The target is thioredoxin.

Target sequence: MTIRNINDTNYKEAIDAKGVTLVDFTAPWCPPCKALNPILDDLDQKYGKSVQIIKINVDDSPEVTSAYGIMSMPTVMLFKDSKPVEKFVGLRSKDFYEGLITNYIK

Starting binder sequence: DRAEASLEMIRRQIREAAESDAPFLDQVDRLERELRERGLLVPDLEESFRKFKEFLEANAGKSREYLRNRLVLFFKQVAVGVREILEERRRQ

Modelled complex:
Amino acid sequence: MTIRNINDTNYKEAIDAKGVTLVDFTAPWCPPCKALNPILDDLDQKYGKSVQIIKINVDDSPEVTSAYGIMSMPTVMLFKDSKPVEKFVGLRSKDFYEGLITNYIK
Amino acid sequence: DRAEASLEMIRRQIREAAESDAPFLDQVDRLERELRERGLLVPDLEESFRKFKEFLEANAGKSREYLRNRLVLFFKQVAVGVREILEERRRQ
């Protein structure tokens, strides 16, 4: 499974999915966002059949960024069955995100 | 102390970024130089400065207010990165 890069033209379709979707709001110039990239790659490798992981570049996607009140990066949101259920500002550990994913895929 | 002085320098530059008429690239170059002089421009942070300069060039046609908001956001994210570097060094 490959992590999809999503923008304003297709985020509604991507988030309107049954199951669990983890959304990373990011930018290429964001220093703490770089540390999250390998964490998400590891999580996609392990859970990608059970969770959709997508990235949104805030420079390309003002509509979705504004709609969810994204004020800082990285911000990770979790959707369950098309509904936002979690929003976390700032970098967290791999174990934090893994626990979050496993809690919601059951 | 030296770590707090560095963070205060960044906070001052964030405030200036919100108000200054100086070219945005000059403001970016100044913050990068200040961090380099303090030994805080680690490779990952240096890459982030390069990426942001690329962003400014690619978006030169956007409004000044749009670019100012992005500059302020970038400087705030640099402050986050620098705080992490300083905290890691304190633990060592």

Every structure described here, and every verdict on binding, is the output of a structure prediction model; nothing was measured in an assay.

## Variant 1: F74Y

The first swap was F74Y, in helix 4 of the binder. It was computed to be unfavorable, so the starting design remained the incumbent. Tyrosine keeps phenylalanine's aromatic ring and adds a polar hydroxyl. Neither the starting design nor this variant could be placed confidently against the target, so there are no reliable contacts to compare, and the drop has no structural explanation here.

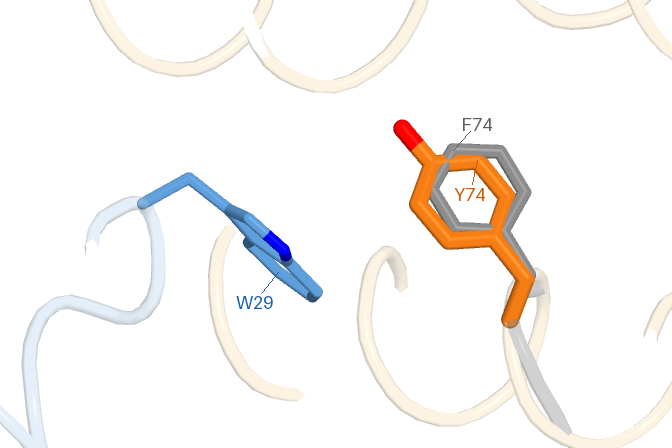
F74Y on the binder, with the old binder laid onto the new pose: old side chain gray, new one orange, target residue W29 blue. These views use one predicted model apiece and draw its polar contacts as dashes; a bond that most other predictions lack is treated as absent in the text.

## Variant 2: E47D

This variant carried E47D, in helix 3. Predicted affinity rose, and E47D was carried forward into a new incumbent. The glutamate had no trustworthy position in the starting design, but D47 was modelled in a salt bridge with the target's K34. Both residues are acids, so the swap changes length, not charge. The shorter side chain may simply suit this spot better, though without a reliable earlier pose that is a tentative inference.

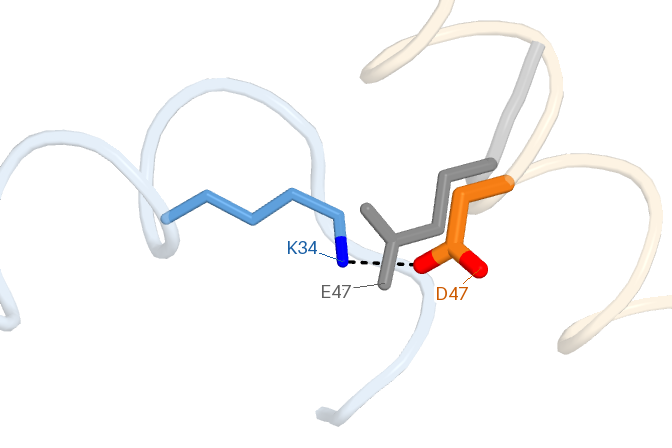
E47D on the binder, shown with target residue K34.

## Variant 3: R70H

R70H changed a helix 4 residue. The predicted effect was strongly negative, and the incumbent stayed in place. In the incumbent, R70 formed a salt bridge with the target's D59. With histidine there, the model no longer settled on a dependable interface, so H70 has no contacts to report. Arginine is reliably positive while histidine is often neutral, so a weakened attraction to D59 is a likely part of the loss.

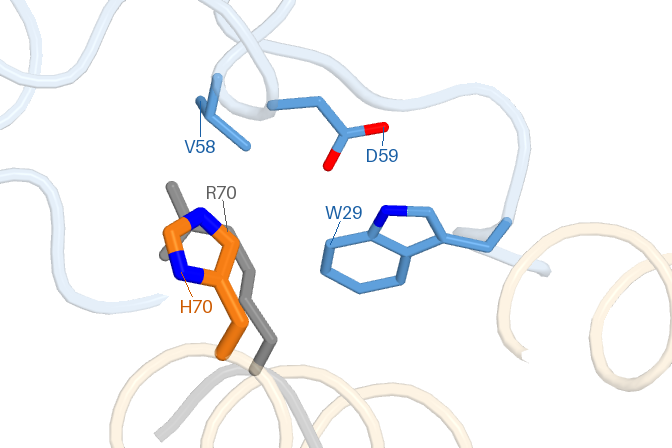
R70H on the binder, shown with target residues W29, V58 and D59.

## Variant 4: K51R + F52L + Q77S

Three swaps came together: K51R and F52L in helix 3, and Q77S in helix 4. The combination was inferior by the score and was not kept. Before the change, K51 lay against the target's P28 and W29, with its positive charge close to that of K34. F52 also rested on W29. Q77 touched C30, P32 and M73, and hydrogen-bonded to S72 and to the backbone of M73. None of the replacements had a dependable position. Leucine lacks an aromatic ring and serine is much shorter than glutamine, so lost contact is plausible at both sites, but the three effects cannot be separated.

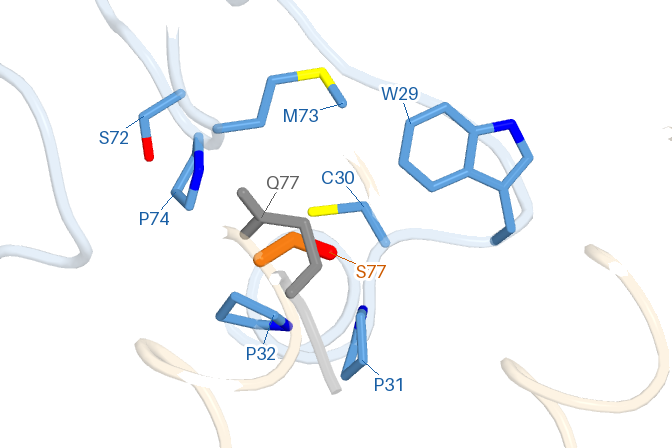
Q77S on the binder, shown with target residues W29, C30, P31, P32, S72, M73 and P74.

## Variant 5: Y66D

Next came Y66D, in helix 4. Predicted binding was reduced, and the incumbent was unchanged. Y66 had made only marginal contact with the target's D59, so there was little direct interaction to lose. D66 could not be placed with confidence. One reasonable inference is that a new negative charge is unwelcome in the neighborhood of D59, which is itself negative.

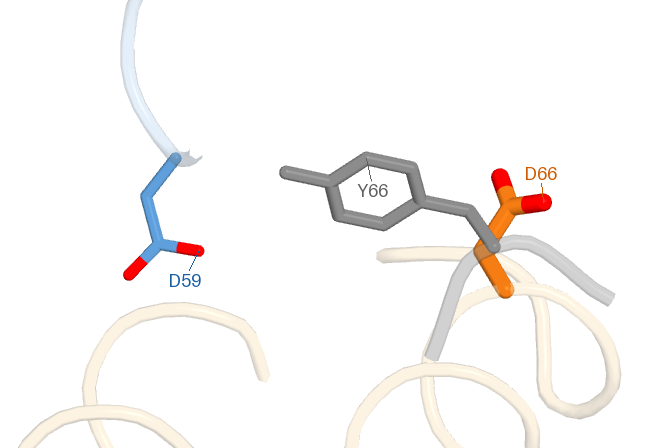
Y66D on the binder, shown with target residue D59.

## Variant 6: Q77N

Q77N altered helix 4 at a position already seen in variant 4, this time alone. It was computed to be unfavorable, and Q77 stayed. The incumbent's glutamine packed against C30, P32 and M73 of the target and hydrogen-bonded to S72 and to the backbone of M73. Asparagine has the same amide group on a shorter side chain, yet the model gave it no confident placement. The likeliest reading is that the missing length matters.

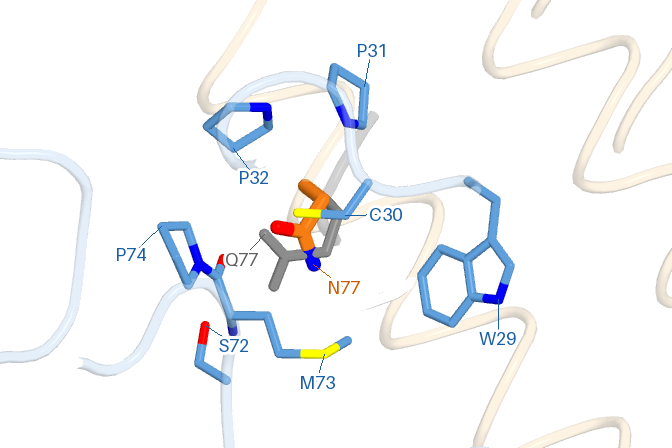
Q77N on the binder, shown with target residues W29, C30, P31, P32, S72, M73 and P74.

## Variant 7: Q77L

The same helix 4 position was then changed to leucine, Q77L. Predicted affinity rose by a large margin, and this variant became the incumbent. L77 kept the packing against the target's C30, P32 and M73 but gave up both of glutamine's hydrogen bonds. Elsewhere, R70 now packed on W29 and L73 on S72. The gain suggests that a greasy side chain suits this largely nonpolar patch better than a polar one, even at the cost of those hydrogen bonds.

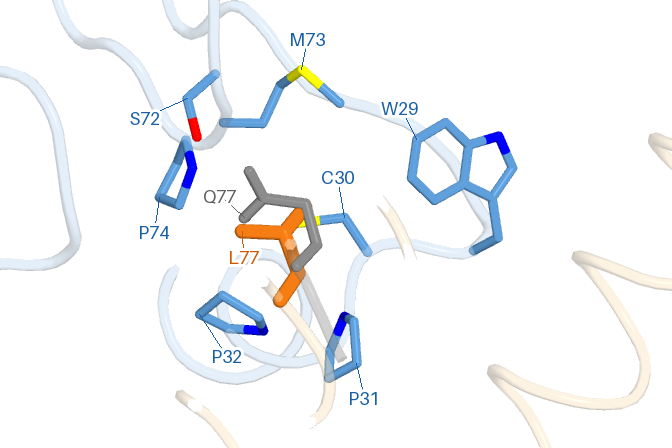
Q77L on the binder, shown with target residues W29, C30, P31, P32, S72, M73 and P74.

## Variant 8: F52Y

F52Y, in helix 3, added a hydroxyl to an aromatic ring. Predicted binding was essentially unchanged, so the swap was not carried forward. F52 lay against the target's W29, and Y52 did the same. Since the ring and its contact both survive, it makes sense that the extra hydroxyl counted for little.

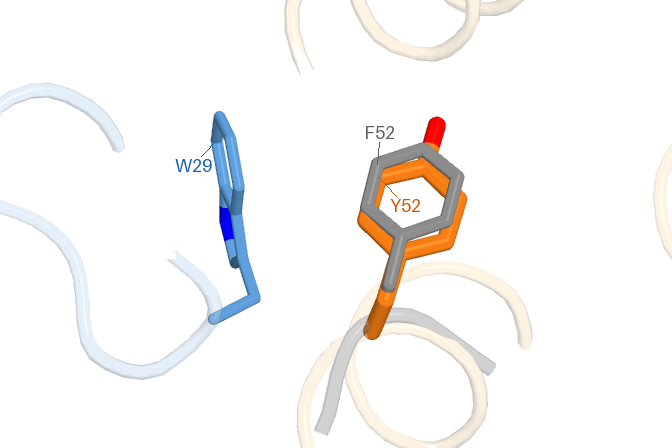
F52Y on the binder, shown with target residue W29.

## Variant 9: D44E + R70E + L77E

This variant combined D44E in helix 3 with R70E and L77E in helix 4. It was far inferior by the score, and the incumbent held. Beforehand, D44 packed on the target's K34; R70 lay on W29 and paired with D59; L77 filled the patch formed by C30, P32 and M73. None of the three glutamates had a confident position. Reversing the charge facing D59 and putting a charge among nonpolar neighbors are both plausible causes, but the variant does not divide the blame.

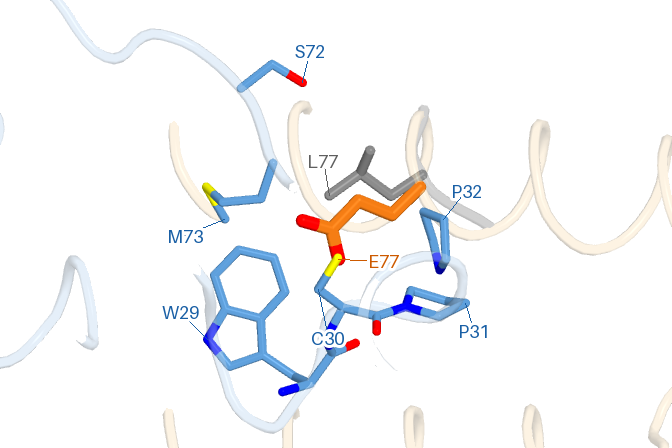
L77E on the binder, with the variant laid onto the earlier design's pose, shown with target residues W29, C30, P31, P32, S72 and M73.

## Variant 10: L77A

L77A trimmed the helix 4 leucine to a small side chain. The predicted effect was negative and large, and L77 was retained. A77 still touched the target's C30 but no longer reached P32 or M73. The surroundings shifted too: D44 lost its contact with K34, and R70 lost both its packing on W29 and its salt bridge with D59. New contacts appeared, with R70 hydrogen-bonding to the backbone of V58, K76 to the backbone of M71, and L73 packing on M71. They evidently did not compensate. Alanine is nonpolar as well, so size appears to matter here, not just greasiness.

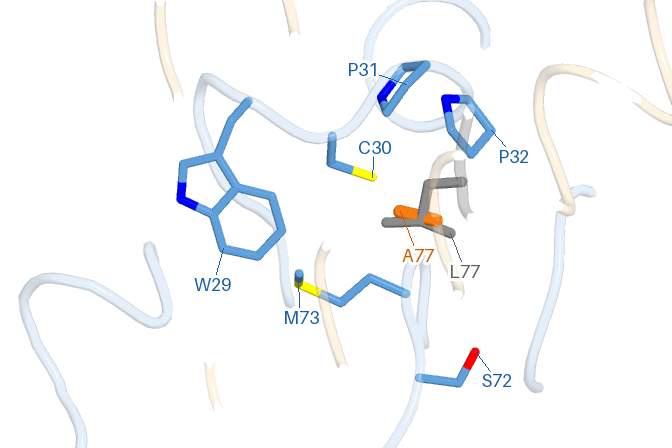
L77A on the binder, shown with target residues W29, C30, P31, P32, S72 and M73.

## Variant 11: F74Q

F74Q returned to the helix 4 position of the first variant. Predicted affinity fell sharply, and the incumbent was kept. In this incumbent, F74 had a clear role, packing against the target's W29. Q74 had no reliable placement. Glutamine is polar and has no ring, so it is probably a poor substitute beside a large aromatic residue.

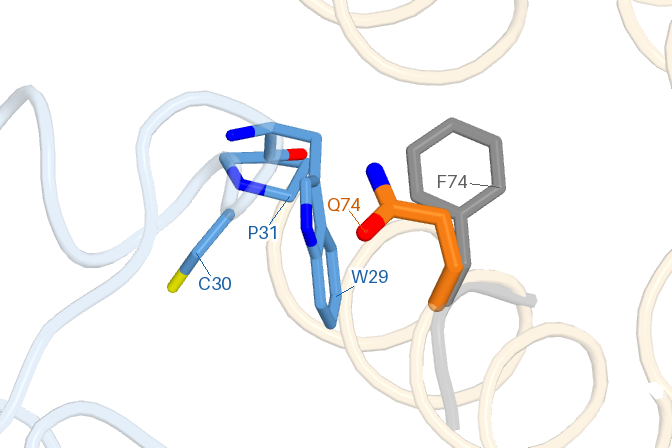
F74Q on the binder, with the variant laid onto the earlier design's pose, shown with target residues W29, C30 and P31.

## Variant 12: K62R

K62R fell in a loop of the binder. The computed effect was negligible, and the incumbent carried on without it. Neither K62 nor R62 held a steady contact with the target. Both side chains are also positively charged, so a flat result is what one would expect.

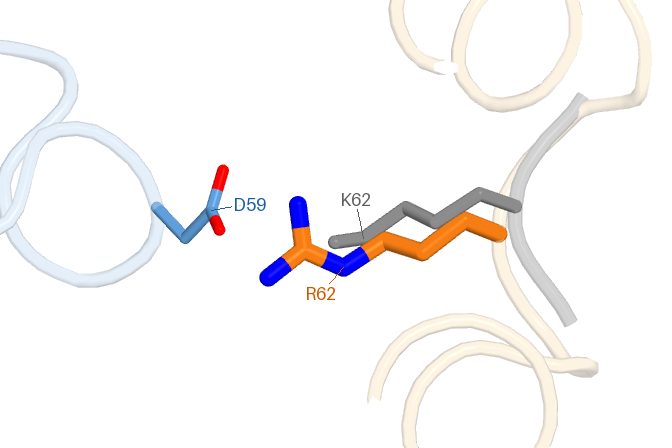
K62R on the binder, shown with target residue D59.

## Variant 13: K51E + A58R + E84L

Three swaps were made at once: K51E and A58R in helix 3, and E84L in helix 4. Together they were computed to be favorable, and all three entered the new incumbent. E51 kept the packing on the target's P28 and W29 while removing a positive charge that had sat near K34. L84 gained a contact with L91, where E84 had none. R58, like A58 before it, made no steady contact. Relief of charge repulsion and added nonpolar contact both fit the improvement, but their shares are unknown, as is any contribution from A58R.

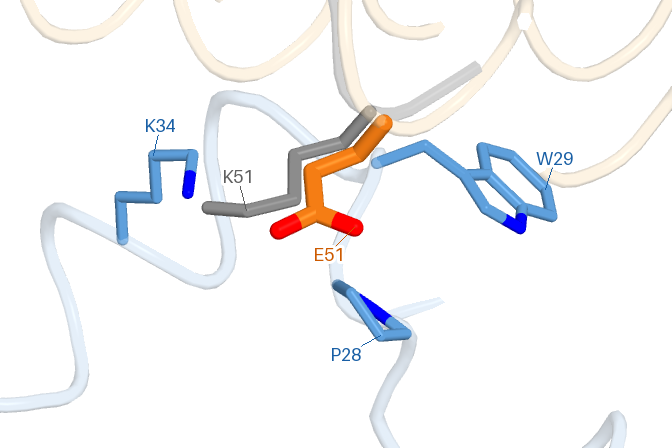
K51E on the binder, shown with target residues P28, W29 and K34.

## Variant 14: F55L + L77P + L84F

This variant joined F55L in helix 3 to L77P and L84F in helix 4. Predicted binding was greatly reduced, and none of the swaps was kept. F55 had packed on the target's W29 and D59, L77 on C30, P32 and M73, and L84 on L91. All three replacements lacked a confident position. Proline commonly disrupts helices, which makes L77P a natural suspect, but this combination alone cannot convict it.

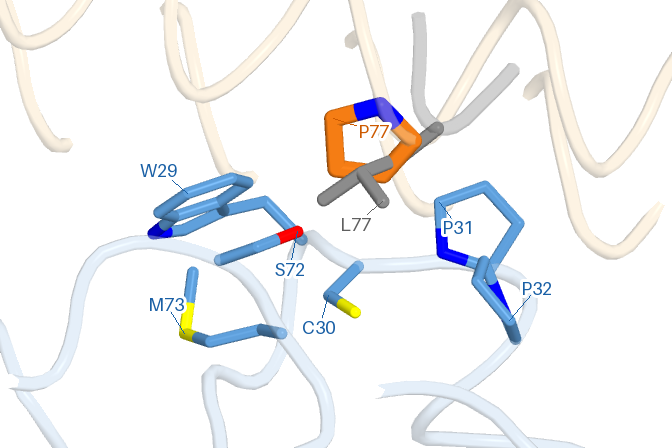
L77P on the binder, shown with target residues W29, C30, P31, P32, S72 and M73.

## Variant 15: F55M

F55M tested the helix 3 position by itself. Predicted affinity stayed about level, so F55 remained. M55 kept the packing on the target's W29 but lost the contact with D59. Methionine is also large and nonpolar, which may be enough to preserve what matters at this site.

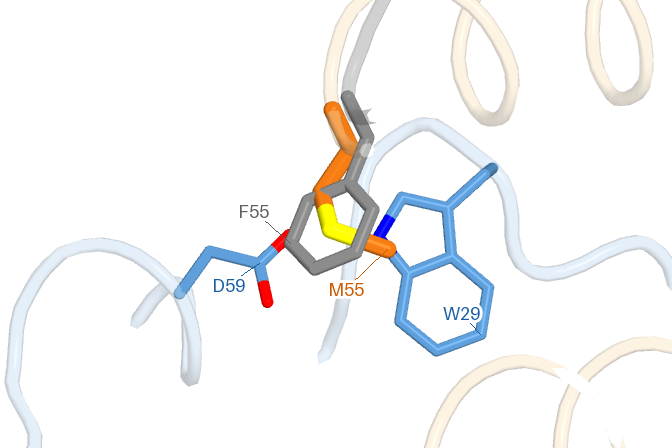
F55M on the binder, shown with target residues W29 and D59.

## Variant 16: L84M

L84M, in helix 4, exchanged one nonpolar side chain for another. By the score it was neither superior nor inferior to any meaningful degree, and the incumbent stood. M84 still packed on the target's L91 and added a contact with P32. That extra contact brought no visible benefit; the two side chains are probably similar enough to be interchangeable here.

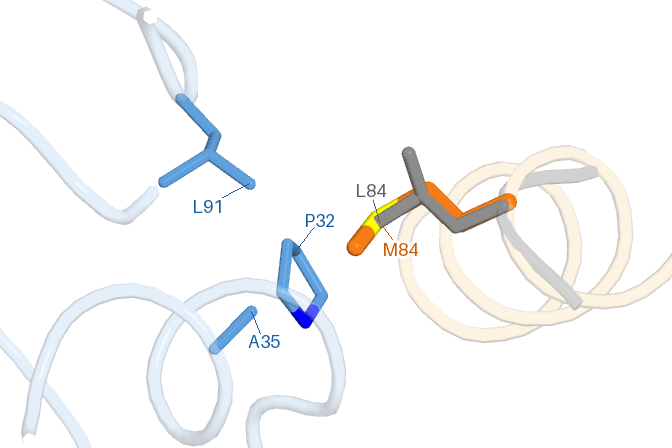
L84M on the binder, shown with target residues P32, A35 and L91.

## Variant 17: D47E + E51K + L77Q

Here D47E and E51K in helix 3 were combined with L77Q in helix 4, restoring the starting residue at each position. The set was computed to be highly unfavorable, and the incumbent survived intact. E47 kept the salt bridge with the target's K34 but not the packing on it, and K51 still lay on P28 and W29. Q77 regained hydrogen bonds to S72 and to the backbone of M73, but lost its packing on M73. D44 also let go of K34, and R70 of W29. The result agrees with the earlier gain from Q77L, though three simultaneous swaps leave the individual costs unresolved.

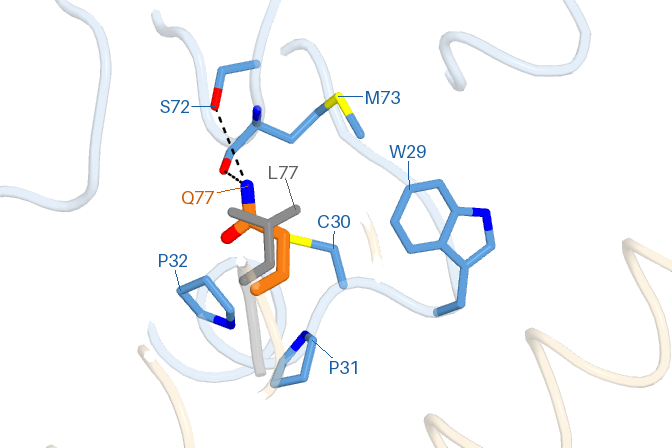
L77Q on the binder, shown with target residues W29, C30, P31, P32, S72 and M73.

## Variant 18: L45K + L73E + V78T

L45K in helix 3 was joined by L73E and V78T in helix 4. The predicted effect was strongly negative, and the incumbent was unaltered. L45 had packed on the target's P31, and L73 on W29, S72 and M73, whereas V78 had only a glancing contact with P31. None of the new residues was confidently placed. Putting charges where two leucines met the target is a plausible cause, but the variant cannot say which swap mattered most.

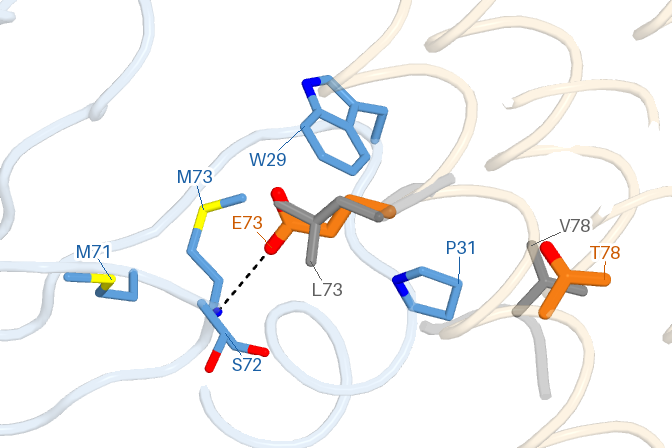
L73E and V78T on the binder, shown with target residues W29, P31, M71, S72 and M73.

## Variant 19: L77P

Finally, L77P was tried alone in helix 4. Predicted affinity dropped steeply, and L77 stayed. The leucine's packing on the target's C30, P32 and M73 had no confident counterpart with P77. Proline's tendency to break helices is a likely reason. This single swap also shows that L77P is enough to cause a large predicted loss without the partners it had in variant 14.

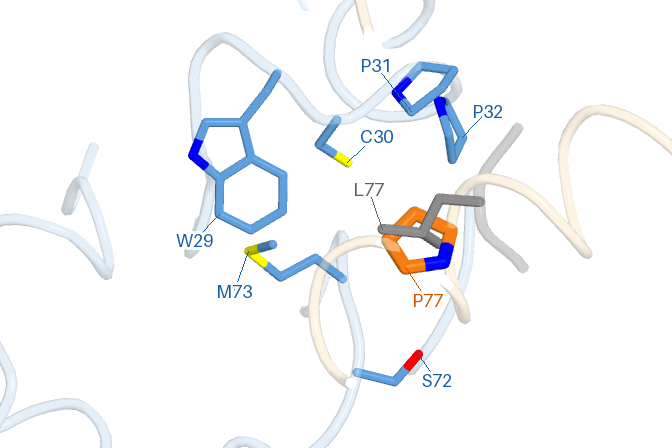
L77P on the binder, shown with target residues W29, C30, P31, P32, S72 and M73.

## The final design and what this target wants

The best design overall was the incumbent set by variant 13, carrying E47D, Q77L, K51E, A58R and E84L. It was computed to be far superior to the starting design, and its interface was predicted with confidence.

Final binder sequence: DRAEASLEMIRRQIREAAESDAPFLDQVDRLERELRERGLLVPDLEDSFREFKEFLERNAGKSREYLRNRLVLFFKLVAVGVRLILEERRRQ

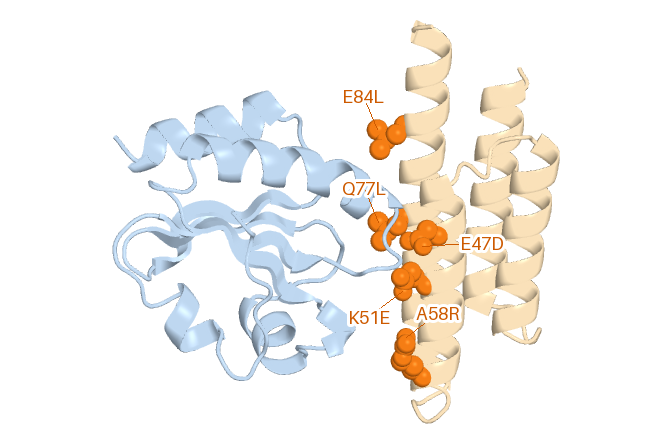
The whole final complex, with the target in pale blue, the binder in pale orange, and the side chains that differ from the start as orange spheres.

The predictions favor a binder that presents two helices to thioredoxin, with nonpolar side chains at the center and matched charges around them. Position 77 has the clearest lesson: leucine, facing C30, P32 and M73, was preferred to glutamine, and alanine and proline each cost a great deal on their own. Avoid shortening this side chain, making it polar or placing proline there.

Around the target's W29, the predictions favor large nonpolar residues. Phenylalanine is the best choice tried at 74; position 52 accepts phenylalanine or tyrosine, and 55 accepts phenylalanine or methionine. Leucines at 45 and 73 also pack on the target, and charged replacements there are best avoided, although those were tested only together.

Charge should complement the target. Arginine at 70 suits D59, and histidine was a poor replacement. Near K34, aspartate at 47 is favored, while glutamate at 51 is a reasonable choice whose own effect was never isolated. A negative charge at 66, near D59, is better avoided. At the edge, leucine or methionine at 84 can meet L91, though the benefit of leucine over glutamate was seen only in combination. Position 62 appears free to vary between lysine and arginine.